# Side-chain changes in a nanobody modeled against ribosome-binding factor A

The nanobody covered a helical face and a neighboring β-strand edge on ribosome-binding factor A from Moorella. All structures and effects on binding described here came from computational prediction, not from laboratory tests.

Target sequence: MALRVERVAEQMKKEIAQILRDELKDPRLESGLVTVTGVELSNDLHYAKVYVSIYGDEAQKSEVMEGLARATSFVRREIGQRLSLRYTPEITFKFDASIEHGDHINRLLARVKAEEQGHDGH

Starting nanobody sequence: QVQLQESGGGLVQPGGSLRLSCAASGTIVSESNMGWYRQAPGKERELVASISSDSVILYAESVEGRFTISRDNVKNTLYLQMNSLKPEDTAMYYCRDLDTDSWGQGTQVTVSS

Structure prediction before any mutation:
């Protein structure tokens, strides 16, 4: 039960990220960076919360939101096809509550660079 | 010809609730991509919530957890349930059919003590 839901949710996360990156041609979605950060799927597989973050200034975020609003039907249809689900979950996009997504990425990059320089500097 | 008519706005105290309605004709709400937008004085119109023909829902971050978009296929009506209202929610609220770029005339929501 929990393992099956987790596997489907992880697959949905991967496929939605690919759809948003590769399949949508709306130029509004190109004005800012959209990241799928998680999927919460109900136990009956009927409802999915898809967490996203949008990296950019307020104008870029507004353009991305408009593009997402126009593209959401396509995303659900693509998910149904790609995962061959008997019933495709209803989807709600929610903002990721994580603070300063860019800071997290920057901290991860800084750690990688420090580790590389440490090896060379020894 | 798509026609949208909003109702349900009004004056409410902070923490209060309102339900907005958008009665539609010339389109089928359950088969259309629909949204609620708002515009405060001196600000740009912004998306508040949308619901797709395939029931995919999107909320603006500022209303997450407080607002709920829904629809009634029998009445061909789009709804916005607004809870825990704040003064910054004060705006003219508009219903939009995203497929035709049709807009209603708006309903005023004012949150003031």
């Amino acid at each position: 039960m929990a393992l099956r839901v987790e596997r489907v949710a992880e697959q949905m996360k991967k496929e939605i990220a690919q759809i948003l990156r590769d399949e949508l041609k709306d130029p509004r979605l190109e004005s800012g960076l959209v990241t799928v950060t998680g999927v919460e799927l109900s136990n009956d597989l009927h409802y999915a919360k898809v967490y996203v973050s949008i990296y950019g200034d307020e104008a870029q975020k507004s353009e991305v939101m408009e593009g997402l609003a126009r593209a959401t039907s396509f995303v659900r249809r693509e998910i149904g096809q790609r995962l061959s689900l008997r019933y495709t979950p209803e989807i709600t996009f929610k903002f990721d509550a994580s603070i300063e997504h860019g800071d997290h990425i920057n901290r991860l990059l800084a750690r990688v660079k420090a580790e590389e320089q440490g090896h060379d500097g020894h | 010809q798509v026609q949208l008519q909003e109702s349900g706005g009004g004056l409410v105290q902070p923490g209060g609730s309102l339900r907005l309605s958008c009665a539609a004709s010339g389109t089928i709400v359950s088969e259309s991509n629909m949204g609620w937008y708002r515009q405060a004085p001196g600000k740009e119109r912004e998306l508040v919530a949308s619901i797709s023909s395939d029931s995919v829902i999107l909320y603006a971050e500022s209303v997450e957890g407080r607002f709920t978009i829904s629809r009634d296929n029998v009445k061909n009506t789009l709804y916005l349930q607004m809870n825990s209202l704040k003064p910054e929610d004060t705006a003219m609220y508009y219903c939009r059919d995203l497929d035709t770029d049709s807009w209603g005339q708006g309903t005023q929501v004012t949150v003031s003590s």

Residues were numbered sequentially along each chain, without an antibody numbering scheme. The helical part of the target site ran from Met65 to Arg77, and the strand from Ile91 to Phe95. The binder's CDR2 lay across both, while its CDR3 approached target Glu66, Ala69 and Arg70. Each trial changed the best design so far, initially the starting nanobody, and was compared with it.

## 1. Ser52Asn, Ile57Leu and Leu98Gln

Together, Ser52Asn, Ile57Leu and Leu98Gln greatly weakened predicted affinity and were not kept. In CDR2, Ser52 had hydrogen-bonded to target Ser73, and the Ile57 backbone had paired with target Ile91 and Phe93. Leu98, in CDR3, had rested against target Ala69 and Arg70. The variant could not be placed reliably, and no single change could be blamed.

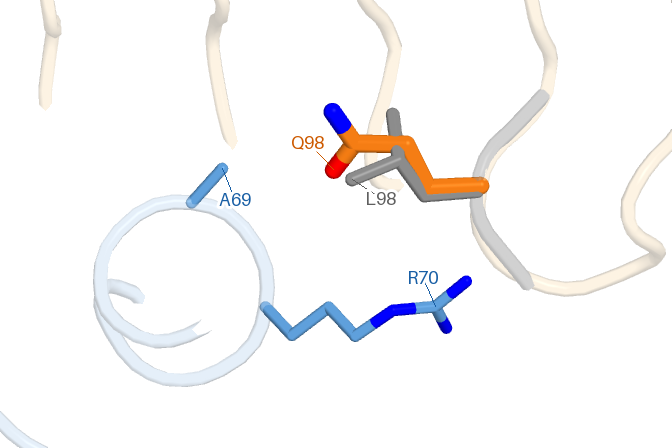
Leu98Gln overlaid on the earlier design's pose, with the old side chain in gray, the new one in orange and target Ala69 and Arg70 in blue. Only one of the repeated predictions is pictured each time, with dashes for its possible hydrogen bonds; the description keeps to bonds found in a majority of the models.

## 2. Leu58Gln

With Leu58Gln, binding was likely to be much poorer, so leucine stayed. This CDR2 residue had nestled among target Met65, Leu68, Ala69 and Phe93. No dependable pose emerged for glutamine, whose polar amide was presumably a poor match for that hydrophobic patch.

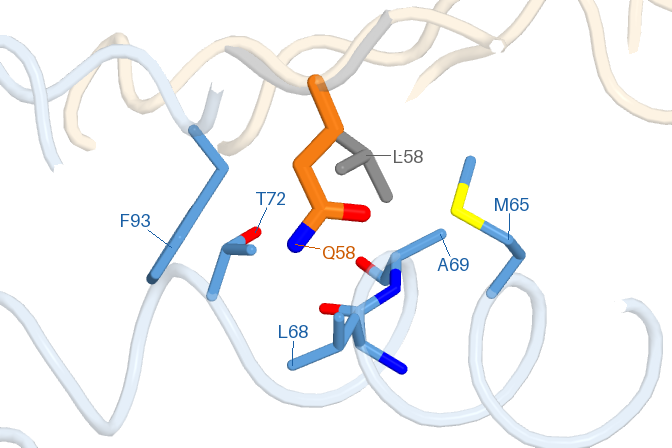
Leu58Gln overlaid on the earlier pose, with target Met65, Leu68, Ala69, Thr72 and Phe93.

## 3. Ser55Pro

As for Ser55Pro, predicted binding got better, and the variant became the best design so far. Proline kept serine's contact with target Glu90 and added a backbone hydrogen bond to target Ile91, possibly by settling CDR2 against the strand. The gain came despite lost contacts between binder Ser52 and target Thr72, Ser53 and target Ser73, and Asp54 and target Arg77.

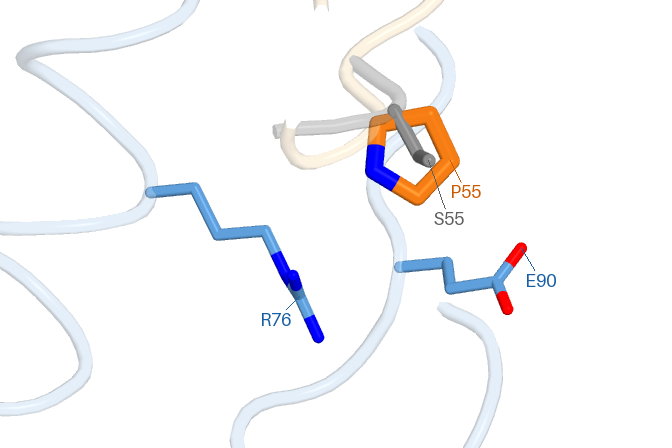
Ser55Pro beside target Arg76 and Glu90.

## 4. Val56Leu

Predicted affinity was severely compromised by Val56Leu, which was discarded. Valine had sat between the target's helix and strand, touching Thr72, Arg76, Ile91 and Phe93. Leucine yielded no trustworthy pose. Although equally nonpolar, it is longer and branches farther from the backbone, so it may not have fitted.

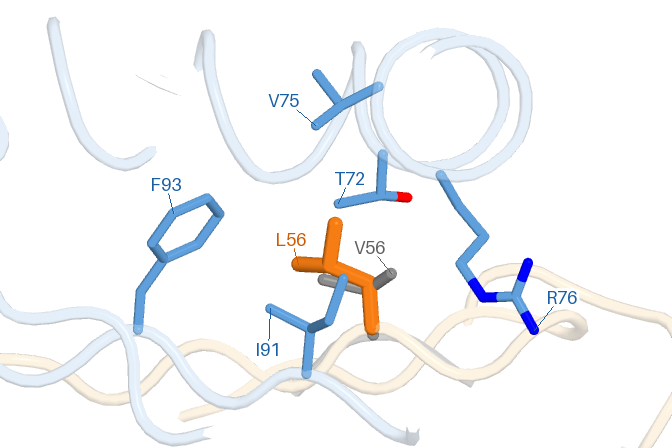
Val56Leu among target Thr72, Val75, Arg76, Ile91 and Phe93.

## 5. Pro55Gly

Modeling suggested that the binder lost much of its affinity upon Pro55Gly, and proline was retained. Proline had touched target Glu90 and hydrogen-bonded through its backbone to target Ile91, whereas the glycine variant had no reliable placement. Added loop flexibility may have been costly in this particular sequence background.

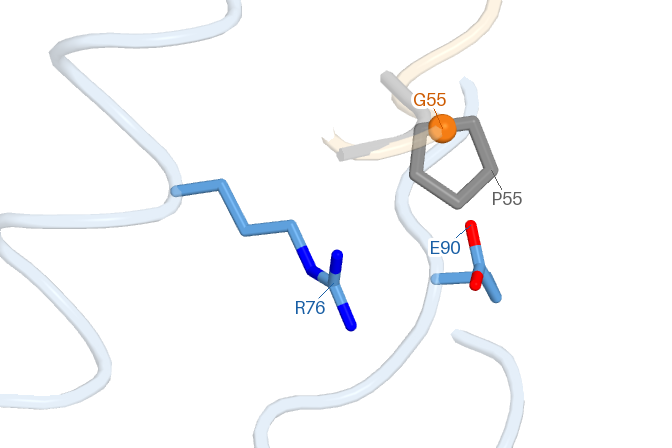
Pro55Gly beside target Arg76 and Glu90.

## 6. Asp54Ser

Asp54Ser sharply weakened predicted affinity and was dropped. Serine preserved this CDR2 position's packing and backbone hydrogen bond with target Arg76, but lost aspartate's packing and hydrogen bond with target Ser73, probably because it was too short. Binder Leu58 also parted from target Ala69, and framework Glu64 lost a hydrogen bond to the backbone of target Phe95.

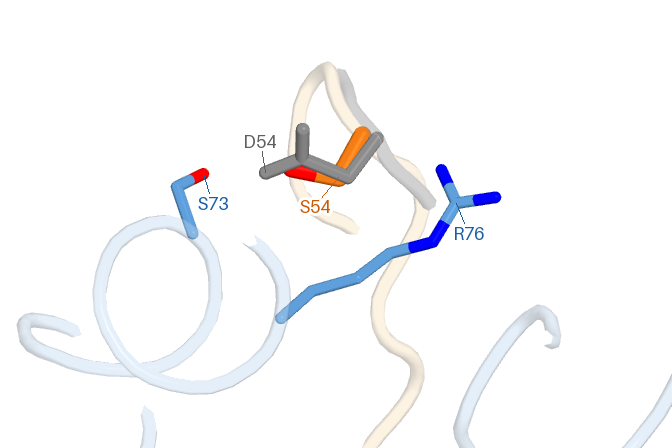
Asp54Ser with target Ser73 and Arg76.

## 7. Ser50Thr, Asp54Tyr and Arg96Pro

With Ser50Thr, Asp54Tyr and Arg96Pro combined, binding was expected to be far poorer, and none was adopted. Ser50, in CDR2, had only grazed target Ala69, while Asp54 had engaged target Ser73 and Arg76. Arg96, in CDR3, had formed a salt bridge with target Glu66, though close to the like-charged Arg70. Proline could not replace that bridge, but the uncertain pose left the individual effects unresolved.

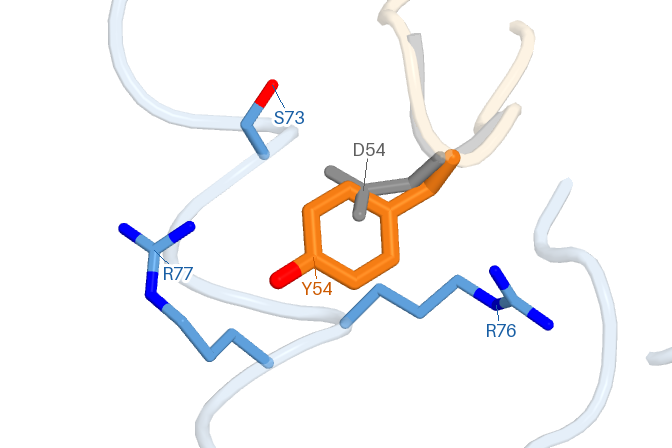
Asp54Tyr overlaid on the earlier pose, with target Ser73, Arg76 and Arg77.

## 8. Leu98Phe

In the case of Leu98Phe, predicted binding got much worse, and leucine stayed. Both side chains lay against target Ala69 and Arg70, so the contacts did not explain the drop. The rigid aromatic ring may have suited the helix surface less well.

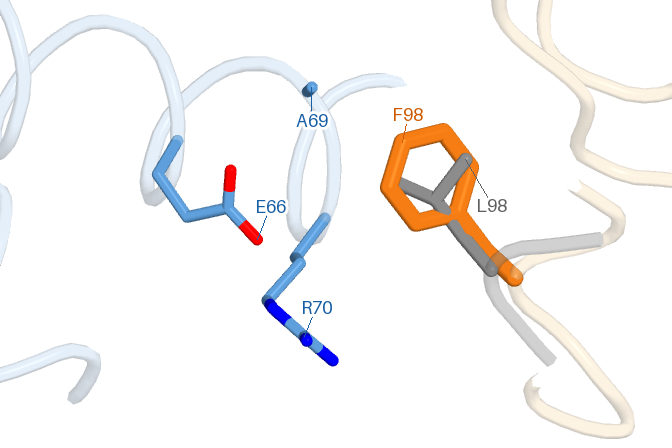
Leu98Phe near target Glu66, Ala69 and Arg70.

## 9. Asp101Gln

Computed affinity was heavily compromised by Asp101Gln, which was rejected. This CDR3 aspartate had formed a salt bridge with target Arg70 in the starting design but now only brushed it. The glutamine variant gave no credible pose. So faint a contact hardly explained the result, although a negative charge near binder Arg96 and target Arg70 may have been useful.

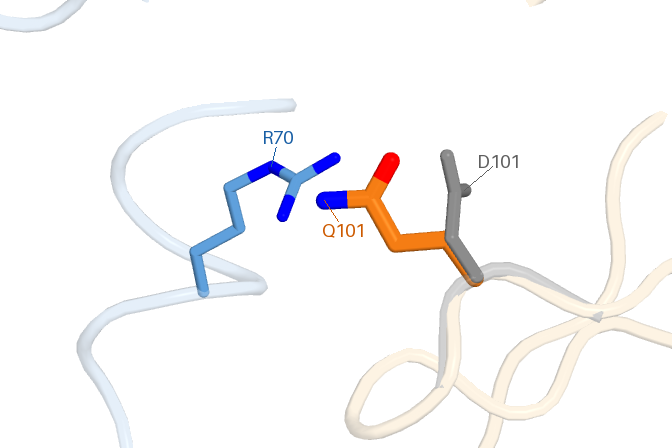
Asp101Gln overlaid on the earlier pose, with target Arg70.

## 10. Asp54Leu, Pro55Val and Tyr59Phe

Upon Asp54Leu, Pro55Val and Tyr59Phe, modeling suggested a large loss of affinity, and the set was discarded. The original CDR2 residues had contacted target Ser73 and Arg76, Glu90 and Ile91, and Thr92, respectively. No pose could be assigned with confidence. Leucine's side chain could not hydrogen-bond to Ser73, but its share of the loss was unknown.

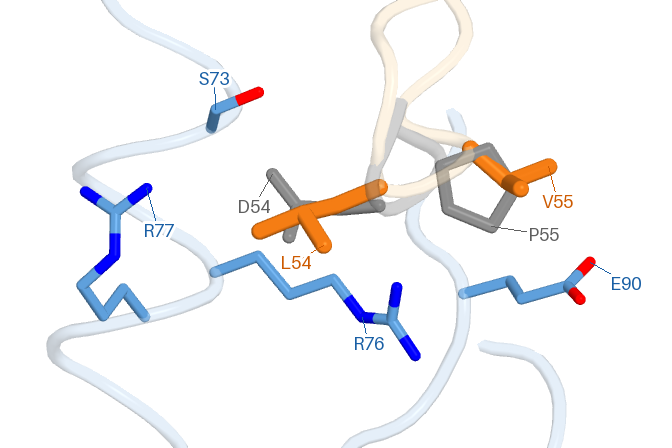
Asp54Leu and Pro55Val with target Ser73, Arg76, Arg77 and Glu90.

## 11. Asn33Leu, Pro55Gly and Ile57Met

Asn33Leu, Pro55Gly and Ile57Met jointly improved predicted affinity, and all were carried into the new best design so far. In CDR1, position 33 traded a hydrogen bond to the backbone of target Ala69 for packing against target Arg70. Gly55 gave up proline's contacts and merely skimmed target Ile91, while Met57 kept isoleucine's strand pairing and contact with target Thr92. Binder Ser52 gained a hydrogen bond to target Ser73, Leu58 reached target Phe95, and Leu98 left target Ala69.

No change could be credited individually. Pro55Gly had been strongly unfavorable alone, so its effect apparently depended on the accompanying residues.

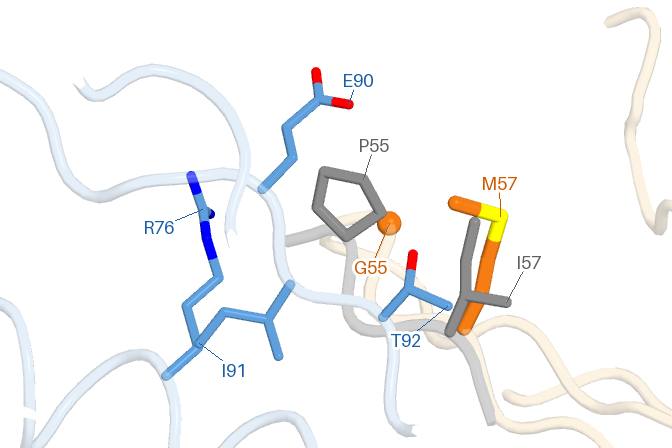
Ile57Met and Pro55Gly with target Arg76, Glu90, Ile91 and Thr92.

## 12. Asp54Tyr, Gly55Ser and Leu98Gly

With Asp54Tyr, Gly55Ser and Leu98Gly, binding was likely to be far poorer, and none was kept. Asp54 had held a hydrogen bond to target Ser73 and a salt bridge to target Arg76, Gly55 had made little contact, and Leu98 had leaned on target Arg70. The variant lacked a reliable pose. Bulk at 54 and the missing side chain at 98 were both plausible causes.

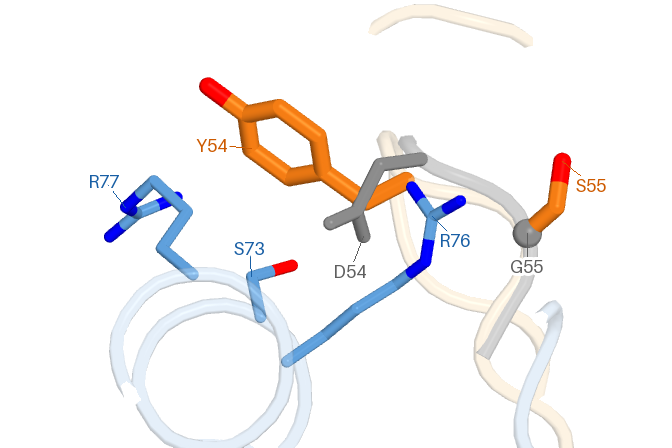
Asp54Tyr and Gly55Ser overlaid on the earlier pose, with target Ser73, Arg76 and Arg77.

## 13. Ser50Thr, Tyr59Phe and Leu98Glu

When it came to Ser50Thr, Tyr59Phe and Leu98Glu, predicted binding got much worse, and the combination was set aside. Thr50 pressed more closely on target Ala69, Phe59 added a backbone hydrogen bond to target Phe93, and Glu98 replaced packing on target Arg70 with a salt bridge. However, framework Tyr37 lost its hydrogen bond to target Glu66, and Leu58 lost target Phe95. The new contacts evidently did not compensate, though the responsible change was not isolated.

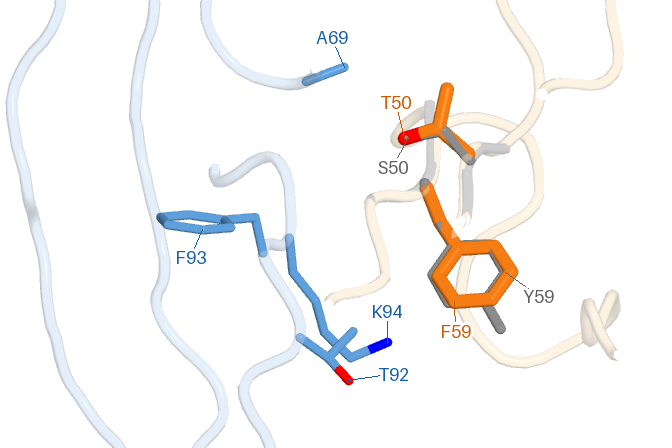
Tyr59Phe and Ser50Thr with target Ala69, Thr92, Phe93 and Lys94.

## 14. Leu58Ala

Predicted affinity was badly compromised by Leu58Ala, so leucine remained. It had spanned target Met65, Leu68, Ala69, Phe93 and Phe95, whereas alanine scarcely reached Met65 and Phe93. Binder Tyr59 gained a backbone hydrogen bond to target Phe93, without offsetting the loss. Taken with the glutamine result, this implied a need for both bulk and nonpolar character.

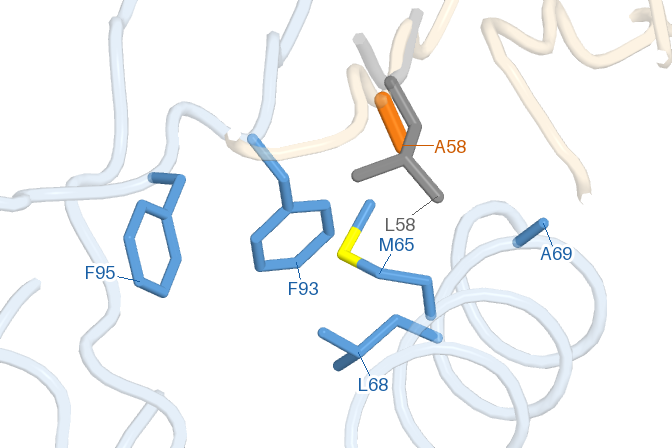
Leu58Ala with target Met65, Leu68, Ala69, Phe93 and Phe95.

## 15. Tyr59Met

Modeling suggested that the binder roughly retained its affinity upon Tyr59Met, and the best design so far stood. Tyrosine had rested on target Thr92, while methionine made only glancing contact with target Met65, Phe93 and Phe95. Binder Leu58 also lost target Phe95. Neither that contact nor the aromatic ring at 59 appeared essential.

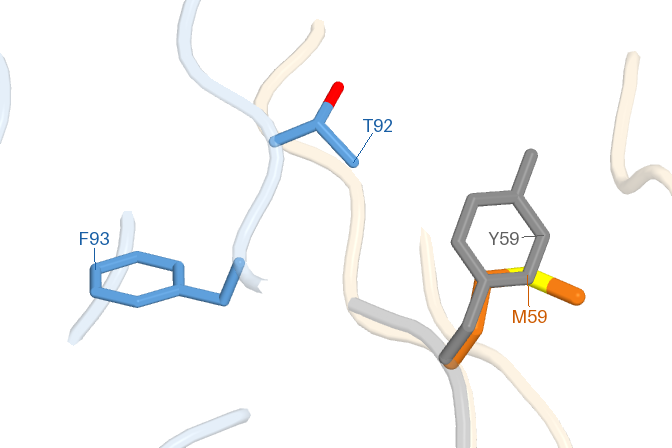
Tyr59Met beside target Thr92 and Phe93.

## 16. Ser50Phe

Ser50Phe greatly weakened predicted affinity and was not adopted. Serine had hardly reached target Ala69, whereas phenylalanine packed against both Ala69 and Thr72. Meanwhile, binder Ser52 lost its hydrogen bond to target Ser73, and Leu58 lost target Ala69 and Phe95. The ring may have wedged its neighbors away from the helix.

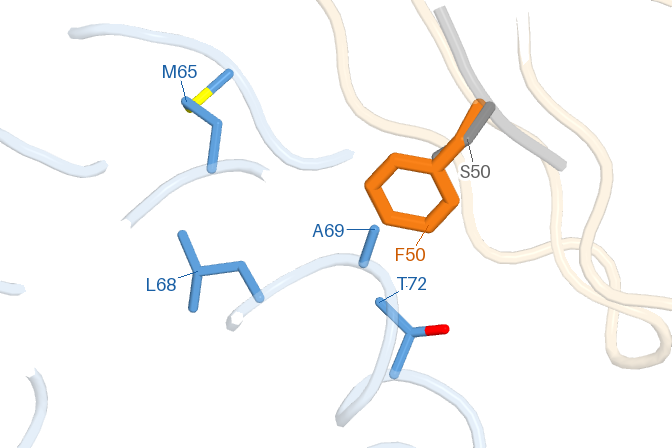
Ser50Phe with target Met65, Leu68, Ala69 and Thr72.

## 17. Tyr59Trp

With Tyr59Trp, binding was expected to be much poorer, and tyrosine stayed. Tryptophan still lay on target Thr92, but binder Leu58 lost target Ala69 and Phe95. Since the tolerated methionine had also cost the Phe95 contact, a likelier explanation was that the larger ring shifted Leu58 off Ala69.

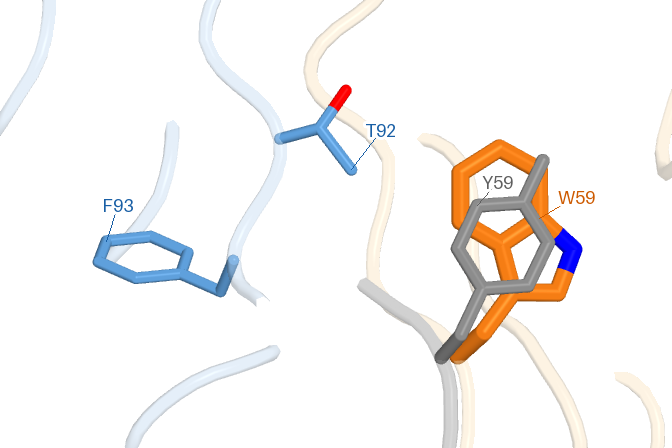
Tyr59Trp beside target Thr92 and Phe93.

## 18. Ser52Glu

As for Ser52Glu, predicted binding got far worse, and serine was kept. It had hydrogen-bonded to target Ser73, and its replacement produced no convincing pose. A long, charged side chain was probably hard to accommodate so close to the helix.

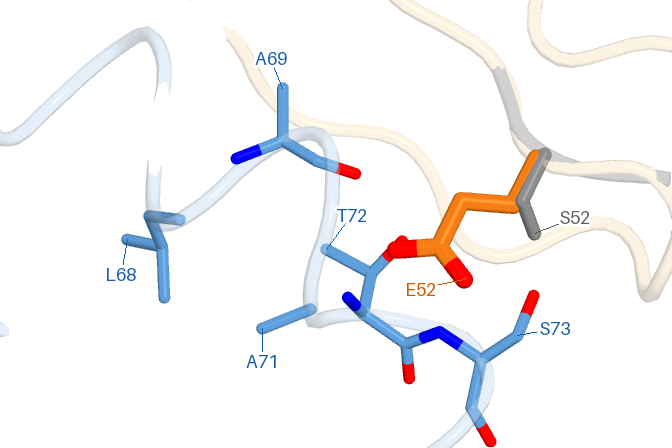
Ser52Glu overlaid on the earlier pose, with target Leu68, Ala69, Ala71, Thr72 and Ser73.

## 19. Asp54Asn

Predicted affinity was improved by Asp54Asn, which was carried forward. Asparagine kept the hydrogen bond to target Ser73 and added one to its backbone. The salt bridge with target Arg76 gave way to packing and a backbone hydrogen bond, and binder Ser52 now rested on Ser73 instead of hydrogen-bonding to it. Unlike aspartate, asparagine can donate side-chain hydrogen bonds, and it reaches farther than serine. Those properties seemed to matter more than charge.

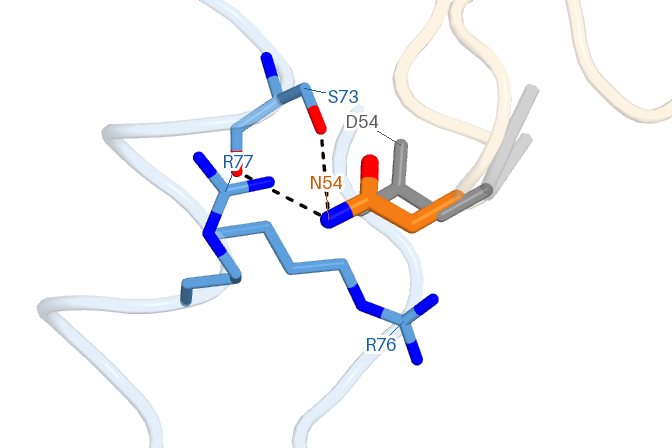
Asp54Asn with target Ser73, Arg76 and Arg77.

## The resulting design and the target's preferences

The best design overall differed from the start by Asn33Leu, Asp54Asn, Ser55Gly and Ile57Met. It was predicted to bind far better than the starting nanobody, with a confidently modeled interface.

Final nanobody sequence: QVQLQESGGGLVQPGGSLRLSCAASGTIVSESLMGWYRQAPGKERELVASISSNGVMLYAESVEGRFTISRDNVKNTLYLQMNSLKPEDTAMYYCRDLDTDSWGQGTQVTVSS

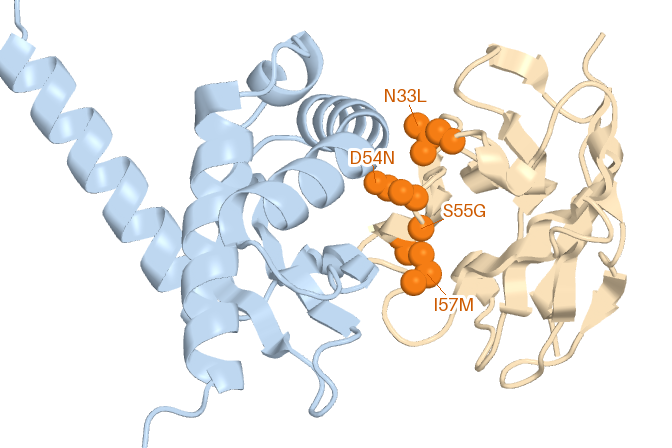
The whole final complex, with the target in pale blue, the binder in pale orange and side chains differing from the start as orange spheres.

The predictions favored an interface centered on CDR2. They called for compact valine at binder position 56, between helix and strand, and hydrophobic leucine at 58, against target Met65, Leu68, Ala69 and Phe93. Position 57 paired with the target strand through its backbone, as either isoleucine or methionine. Position 54 did best with a neutral amide reaching target Ser73, and small serines suited 50 and 52. Position 55 depended on context, with proline favored at first and glycine accepted alongside Leu33 and Met57.

Around this core, the preferred model placed Leu33 and Leu98 against target Arg70, Tyr37 and Arg96 against target Glu66, and framework Leu47, Glu61 and Glu64 against target Met65, Phe95 and Lys94, respectively. Of these, only Leu98 was varied alone.

The predictions disfavored larger side chains at 50, 52 and 56, a small or polar one at 58, serine at 54, tryptophan at 59, phenylalanine at 98 and glutamine at 101. Added contacts tended not to help when the existing fit against the helix was disturbed.